Biochemist: The surface this nanobody covers is a patch made mostly of loops, with exposed hydrophobic side chains beside a few charged ones. It belongs to a blue (type 1) copper domain-containing protein from unclassified Gemmatimonadota.

The target sequence, possibly one domain of the protein: MPLHLKRFAPWFHGAGRTSVPPAAVAGVAADVRMAIYKFGTDSVTIAAGQAVRWINDDPVEHTVTFDGTEGGSPVLPHNGTFIHRFDKPGRYTYHCTPHPFMKGVVIVK

The starting nanobody: EVQLVESGGGLVQAGESLRLSCAASGSISDALLVGWYRQPPGKQREGVAAIFRSGIEHYAESVKGRFAISKANAKNTVYLQMNSLRPEDTAVYYCKVVDRDGQYWGQGTQVTVSS

A model of the two together, with the target as the first chain:
């Protein structure tokens, strides 16, 4: 019996069998909480093909806005989340648009 | 620009209480946030407690029920009451203020909790 309590949250389990190509989708490798006007882990490192999930714990709106051409999240309300997959190695800096002093970086190896 | 000076840190025994103060050089009555972060040894700075302009308070799960944030606008001072201290609370504690122009940090005060 796999330790599915330690595996994660996901989208899955019990849904249609074999219709999902699991090896083609990397799961969330890191959570970044936006709390107290800060990205809580403002520097995270992941492997190419993995994703980061941002969660807004603040009672105010925030965004994840990439400084390059990657775009970003919509406006995230309290408890709003945003997931982004990074397919290419690189250094991806970002900020919160309404609060540009909030800054972070994803390092993709 | 707002300057922040923390005080009240020190060495205490597990289970004891400590009160931190953060004196601001300017008004904090219109701040978007006043709050406290801490940096445990060898770890990244993490949020502890905050008061948003709306009056909503936020606490890290590890300190809920033990720590209480408050502010005295007339004194331009933010407080952190820390009760039932644990060795895991050992860190440099930083005051933070956010206003429309940016964010400001104090220089930090050391809190050491011995078992």
């Amino acid at each position: 019996m796999p330790l599915h309590l330690k595996r994660f949250a996901p989208w899955f389990h019990g849904a249609g069998r074999t219709s999902v190509p699991p090896a083609a989708v990397a799961g969330v490798a890191a959570d970044v909480r936006m709390a107290i006007y800060k990205f809580g882990t403002d520097s995270v490192t992941i492997a190419a093909g993995q994703a980061v999930r941002w969660i807004n714990d603040d009672p105010v709106e925030h965004t994840v806005t990439f400084d390059g051409t990657e775009g970003g999240s919509p406006v995230l309300p309290h408890n709003g989340t945003f997931i982004h997959r990074f397919d290419k190695p690189g250094r991806y800096t970002y900020h919160c648009t309404p609060h540009p002093f909030m800054k972070g970086v994803v390092i993709v190896k | 620009e707002v300057q922040l000076v923390e005080s009240g840190g020190g060495l205490v025994q597990a289970g004891e209480s400590l009160r931190l103060s953060c004196a601001a050089s300017g008004s904090i009555s219109d701040a978007l946030l006043v709050g406290w972060y801490r940096q445990p040894p060898g770890k990244q700075r993490e949020g502890v407690a905050a008061i948003f302009r709306s009056g909503i308070e936020h606490y890290a799960e590890s300190v809920k029920g033990r720590f209480a944030i408050s502010k005295a606008n007339a004194k331009n001072t933010v407080y952190l009451q820390m009760n039932s201290l644990r060795p895991e609370d050992t860190a440099v504690y930083y005051c933070k203020v956010v206003d429309r122009d940016g964010q400001y940090w104090g220089q930090g005060t050391q809190v050491t909790v011995s078992s």

How do they meet?

Structural biologist: All the structures and outcomes here are computed rather than measured, so real binding may differ. Numbering runs sequentially along each chain, without an antibody scheme.

The target's Ile36 and Tyr37 are central. The binder's Leu33 rests against both, and its Lys96 hydrogen bonds to their backbone. The binder has its own Tyr37, in the framework, which touches target Ile36 and Lys38 and hydrogen bonds to the backbone of Ala35 and Ile36. CDR2 reaches across to target Asp58 and Pro59, and CDR3 to Phe101.

Biochemist: What does K96R do in CDR3?

Structural biologist: It brings a large predicted gain and becomes the working design. Arginine keeps lysine's hydrogen bonds to the backbone of target Ile36 and Tyr37, and adds packing against target Tyr37 and Lys38. Its broad, flat guanidinium group probably suits a site that offers both. The pose shifts, and binder Tyr37 gives up its bond to target Ala35.

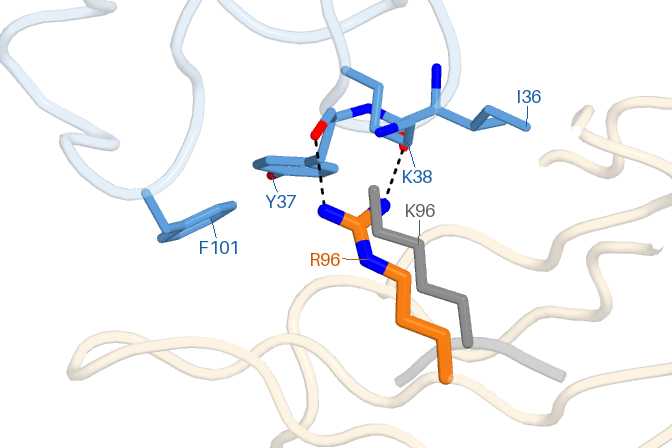
K96R beside target Ile36, Tyr37 and Lys38, with the old side chain gray, the new one orange and target residues blue. In every panel, a dashed line is a polar contact in that particular model; a bond that most other predictions lack is treated as absent in the text.

Biochemist: And L32W with I56M?

Structural biologist: The modelled interface improves, and both are carried forward. In CDR1, Leu32 touches only target Tyr37, whereas the larger tryptophan also reaches His99. In CDR2, methionine lies against target Pro59 as isoleucine does. Elsewhere, target Lys38 gains a hydrogen bond to the backbone of binder Arg45 and loses its packing with binder Arg96. Tryptophan's reach is a plausible cause, but the two mutations arrive together.

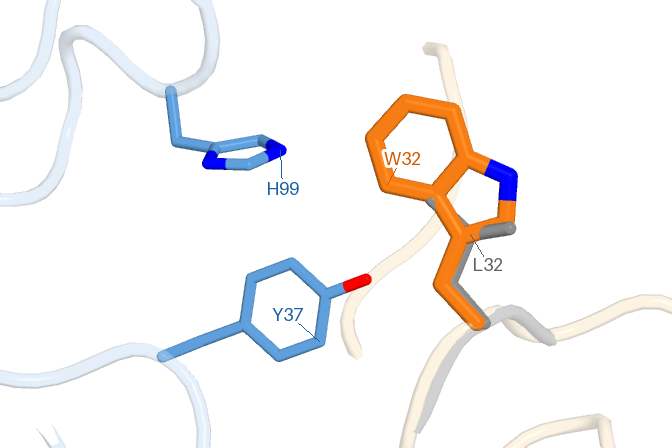
L32W near target Tyr37 and His99, with the old binder laid onto the new pose.

Biochemist: How about L33M, M56R and G102T?

Structural biologist: That is a large predicted loss, with no reliable placement of the binder. In the working design, Leu33 covers target Ile36 and Tyr37, Met56 meets target Pro59, and Gly102 grazes target Phe101. Changing shape or charge at these nonpolar contacts could hurt, but I cannot single out one mutation.

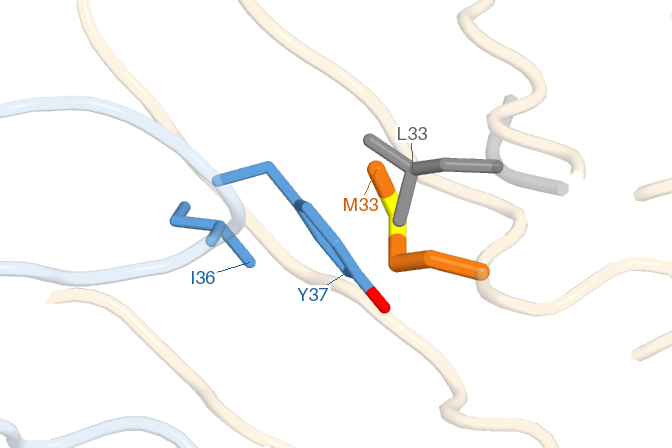
L33M beside target Ile36 and Tyr37.

Biochemist: What if the candidate carries A50W, M56Y and Q103I?

Structural biologist: The modelled interface deteriorates sharply, and the pose becomes uncertain. The original residues touch target Ile36, Pro59 and Phe101, respectively. Tryptophan may be too bulky for alanine's space in CDR2, although either companion mutation could contribute.

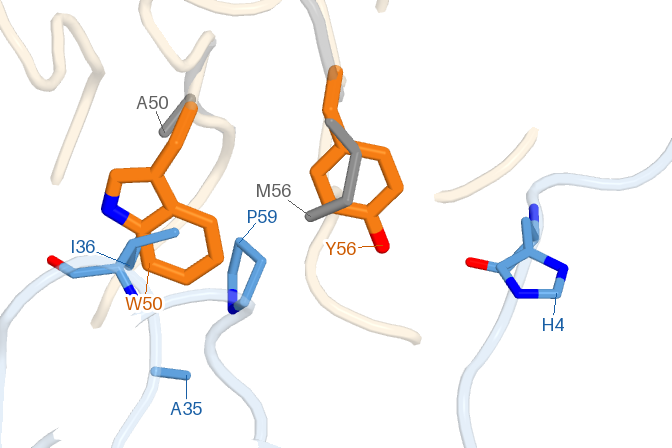
M56Y and A50W laid onto the earlier pose, near target Ala35, Ile36 and Pro59.

Biochemist: What about R96W alone?

Structural biologist: A large predicted loss follows, without a dependable pose. Tryptophan offers a flat surface, but presumably cannot reproduce arginine's hydrogen bonds to the backbone of target Ile36 and Tyr37.

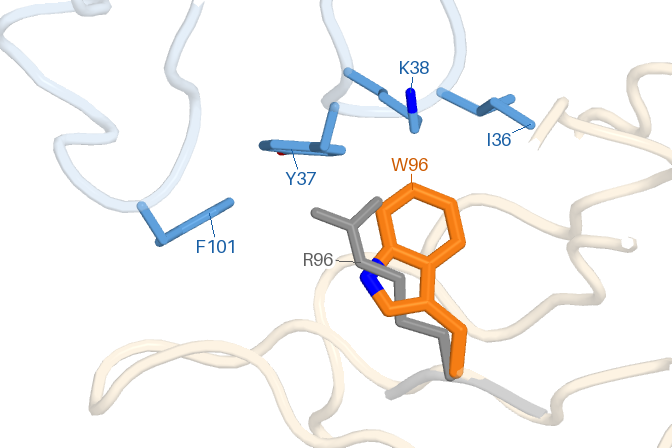
R96W laid onto the earlier pose, beside target Ile36, Tyr37 and Lys38.

Biochemist: How do S54D and R100E fare?

Structural biologist: They give a predicted loss. Neither position 54 in CDR2 nor 100 in CDR3 holds a steady contact with the target, before or after. The binder becomes more negative, but the contacts do not explain the result.

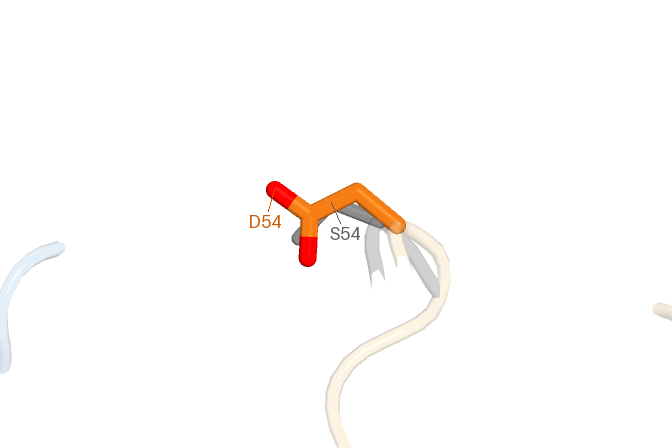
S54D with the old binder laid onto the new pose and no target residue near enough to draw.

Biochemist: And R96Q together with G102R?

Structural biologist: The modelled interface deteriorates greatly, leaving no trustworthy arrangement. Glutamine can donate hydrogen bonds, but may be too short to reach the target backbone as Arg96 does. Arginine at 102 also adds bulk where glycine just brushes target Phe101, so either could be responsible.

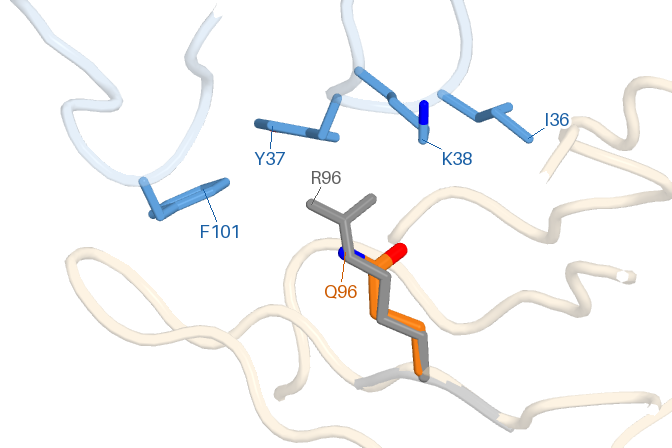
R96Q superimposed on the earlier pose, near target Ile36, Tyr37 and Lys38.

Biochemist: What happens with Y59D and V98I?

Structural biologist: The pair produces a predicted loss. Isoleucine at 98 touches target Tyr37 and Phe101 just as valine does, and binder position 59 has no lasting target contact with either side chain. These unchanged contacts leave the cause open.

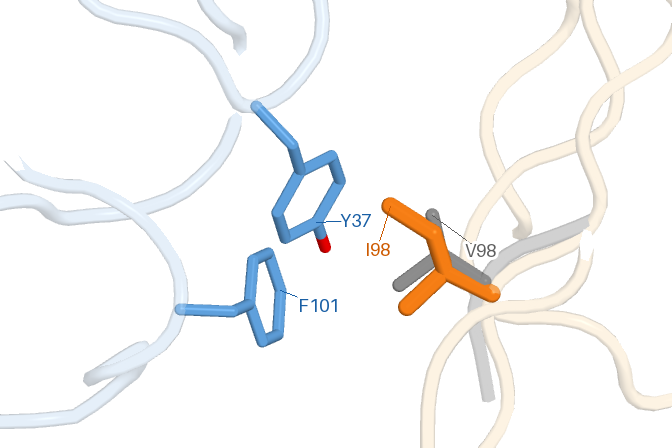
V98I beside target Tyr37 and Phe101, with the old binder laid onto the new pose.

Biochemist: And the single mutation R96M?

Structural biologist: The predicted loss is large, and the binder finds no convincing position. Methionine is long and flexible, but its side chain donates no hydrogen bonds. That suggests arginine's polar tip matters against the backbone of target Ile36 and Tyr37.

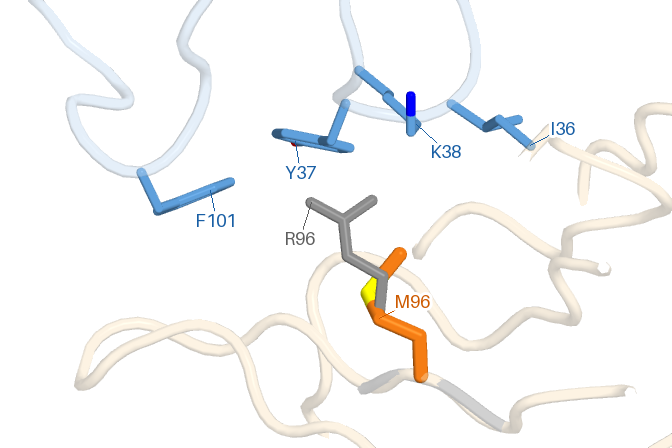
R96M laid onto the earlier pose, with target Ile36, Tyr37 and Lys38.

Biochemist: What comes of M56I, H58W and Q103E?

Structural biologist: A predicted gain, and all three join Trp32 and Arg96 in the working design. Each position keeps its partner: the restored Ile56 meets target Pro59, Trp58 in CDR2 meets target Ile36, and Glu103 in CDR3 meets target Phe101. Target Lys38 loses its bond to the backbone of binder Arg45 and again lies against binder Arg96, bringing two positive charges close. Tryptophan may cover Ile36 more fully than histidine, though this candidate does not isolate its effect.

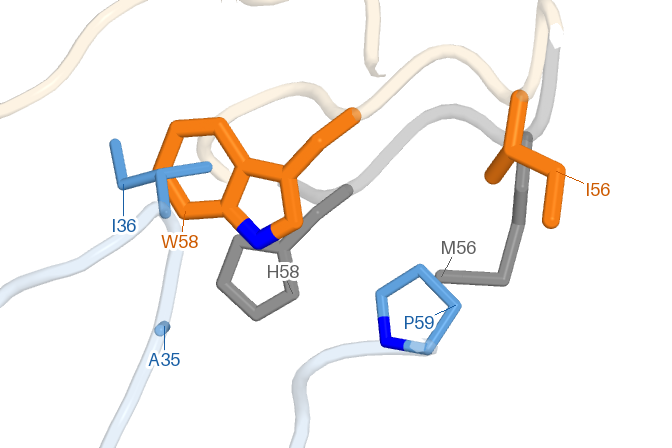
H58W and M56I near target Ala35, Ile36 and Pro59.

Biochemist: How does that design respond to L33I, F52Y and E103W?

Structural biologist: Its modelled interface deteriorates severely, with no reliable pose. Binder Phe52 spans target Ile36, Tyr37, Asp58 and Pro59, so an added hydroxyl might be hard to accommodate. Different branching at 33, beside target Ile36 and Tyr37, or a bulky ring at 103, beside target Phe101, could also interfere.

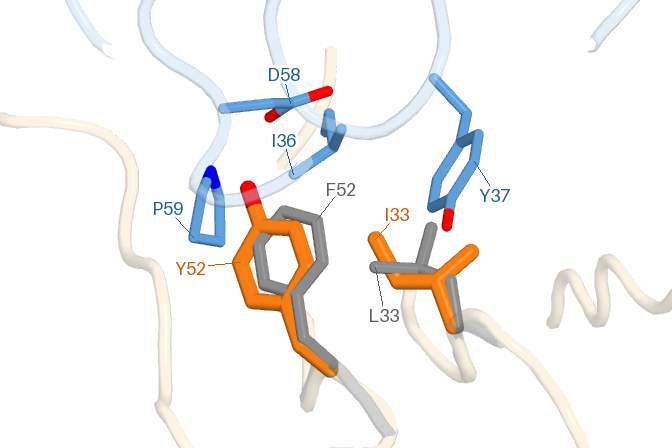
F52Y and L33I laid onto the earlier pose, near target Ile36, Tyr37, Asp58 and Pro59.

Biochemist: What does reversing a charge with R96E do?

Structural biologist: It gives a predicted loss, so arginine stays. Glutamate replaces the like-charge pairing with a salt bridge to target Lys38, but forfeits the hydrogen bonds to the backbone of target Ile36 and Tyr37. The salt bridge seems to compensate only partly, which may explain why glutamate retains a pose where methionine and tryptophan do not.

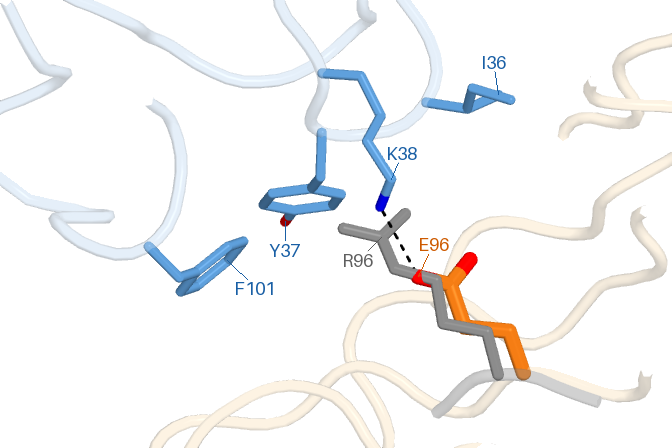
R96E beside target Ile36, Tyr37 and Lys38.

Biochemist: And L33W, F52G and V98W?

Structural biologist: Together they cause a large predicted loss, and the binder cannot be placed with confidence. Glycine removes the ring lying across target Ile36, Tyr37, Asp58 and Pro59. Meanwhile, two tryptophans replace smaller side chains against target Tyr37. A hollow beside a crowded region is a reasonable guess.

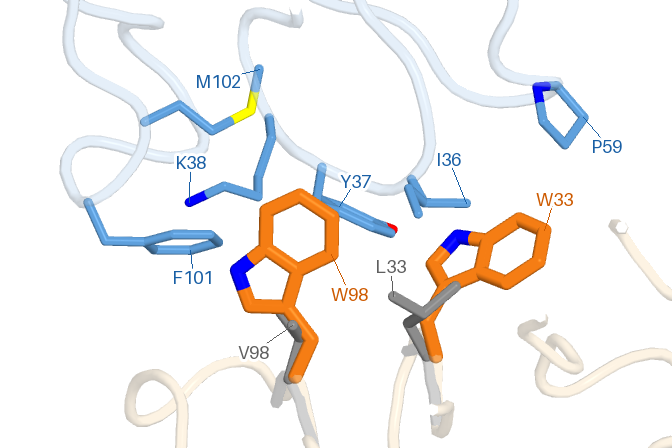
L33W and V98W laid onto the earlier pose, near target Ile36, Tyr37 and Phe101.

Biochemist: What about W58I by itself?

Structural biologist: The modelled interface deteriorates greatly. Isoleucine still touches target Ile36 and, in a shifted pose, also meets Phe12 and Ala15, while binder Tyr37 loses contact with target Lys38. Touching more residues need not help. The broad tryptophan ring probably supports a more favorable orientation.

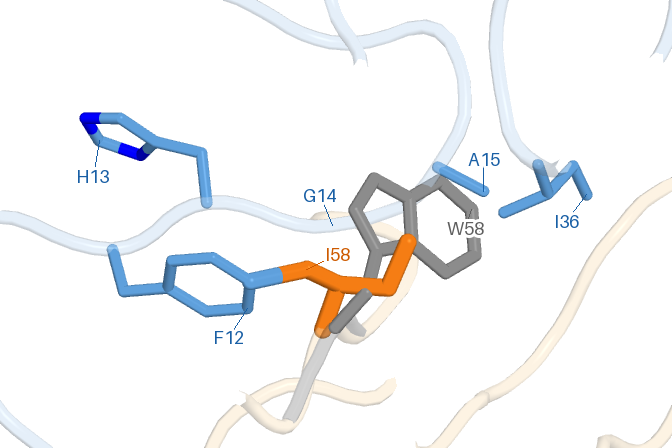
W58I near target Phe12, Ala15 and Ile36, with the old binder laid onto the new pose.

Biochemist: How does a candidate with W32Y, I56F and R96K compare?

Structural biologist: It shows a large predicted loss. Tyrosine at 32 keeps target Tyr37 but no longer reaches His99, while phenylalanine at 56 keeps target Pro59. Lysine at 96 bonds to the backbone of target Ile36 alone, losing the Tyr37 bond and the Lys38 packing. This agrees with the earlier preference for arginine, though the other mutations may share the cost.

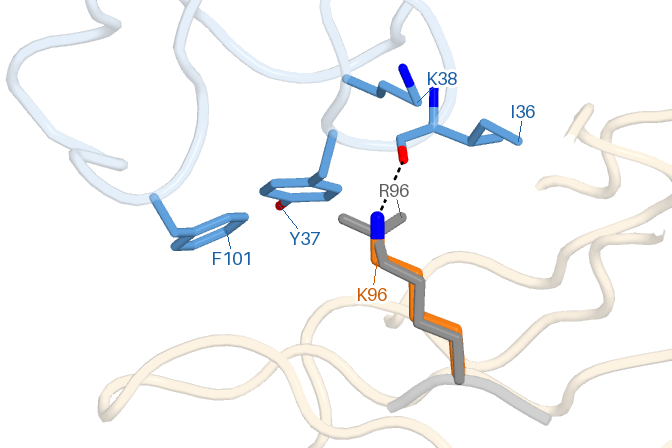
R96K beside target Ile36, Tyr37 and Lys38.

Biochemist: And W58Y paired with R96L?

Structural biologist: The modelled interface deteriorates sharply, and no dependable pose emerges. Leucine cannot supply arginine's hydrogen bonds to the target backbone, and tyrosine offers target Ile36 a smaller ring. Both positions are sensitive when mutated alone, so both may matter here.

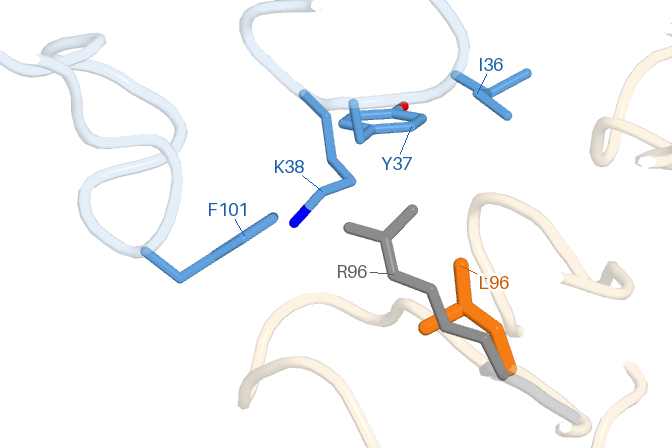
R96L superimposed on the earlier pose, near target Ile36, Tyr37 and Lys38.

Biochemist: What does G102D do?

Structural biologist: It leads to a large predicted loss. Aspartate, like glycine, only skims target Phe101, so the contacts offer no explanation. CDR3 may need glycine's backbone freedom, or may tolerate another negative charge poorly.

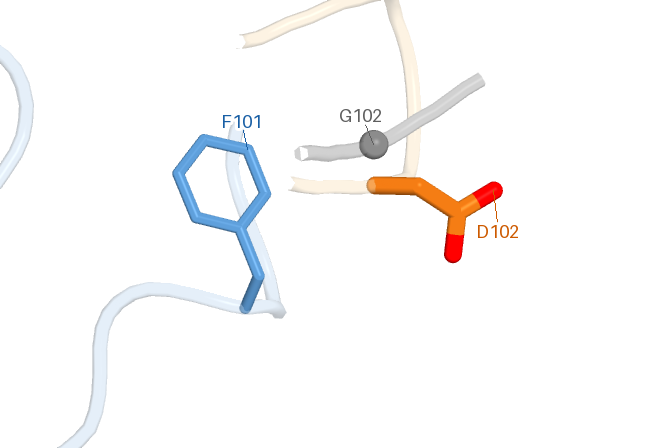
G102D beside target Phe101.

Biochemist: And A50W with F52Y?

Structural biologist: The predicted loss is large, with the binder's position unresolved. Ala50 only lightly touches target Ile36, while Phe52 fits against target Ile36, Tyr37, Asp58 and Pro59. Enlarging both may crowd this face of CDR2, but neither mutation appears alone.

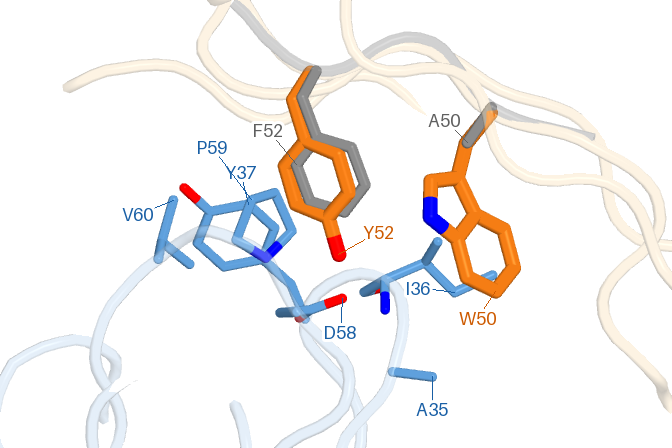
F52Y and A50W laid onto the earlier pose, near target Ile36, Tyr37, Asp58 and Pro59.

Biochemist: Which design comes out best overall?

Structural biologist: The one carrying L32W, H58W, K96R and Q103E, with position 56 back at its original isoleucine. It represents a large predicted gain over the start, with moderate confidence in its modelled interface.

Its sequence is: EVQLVESGGGLVQAGESLRLSCAASGSISDAWLVGWYRQPPGKQREGVAAIFRSGIEWYAESVKGRFAISKANAKNTVYLQMNSLRPEDTAVYYCRVVDRDGEYWGQGTQVTVSS

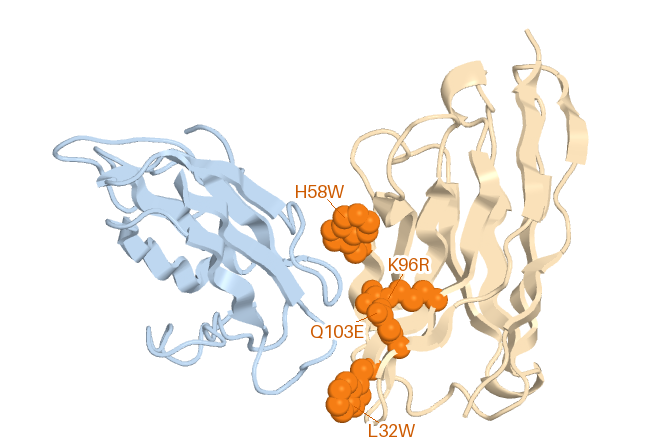
The final complex, with the target pale blue, the binder pale orange and side chains that differ from the start as orange spheres.

Biochemist: So what does this target want from a binder?

Structural biologist: The predictions favor a polar anchor surrounded by hydrophobic packing. Single mutations give the clearest support to Arg96, which bonds to the backbone of target Ile36 and Tyr37, and to Trp58, a broad ring against target Ile36.

Around them, the favored design has Trp32 reaching target Tyr37 and His99, Phe52 bridging two target loops, and framework Tyr37 against target Ile36 and Lys38. Medium-sized aliphatic side chains at binder positions 33, 56 and 98 cover target Ile36, Tyr37, Pro59 and Phe101 between them, and binder Glu103 also meets Phe101. These preferences are less certain, since none is tested alone.

The predictions argue against replacing Arg96, even for a salt bridge, and against isoleucine at 58 or aspartate at 102. More tentatively, they favor keeping Ala50 small and preserving the shapes of Leu33, Phe52 and Val98.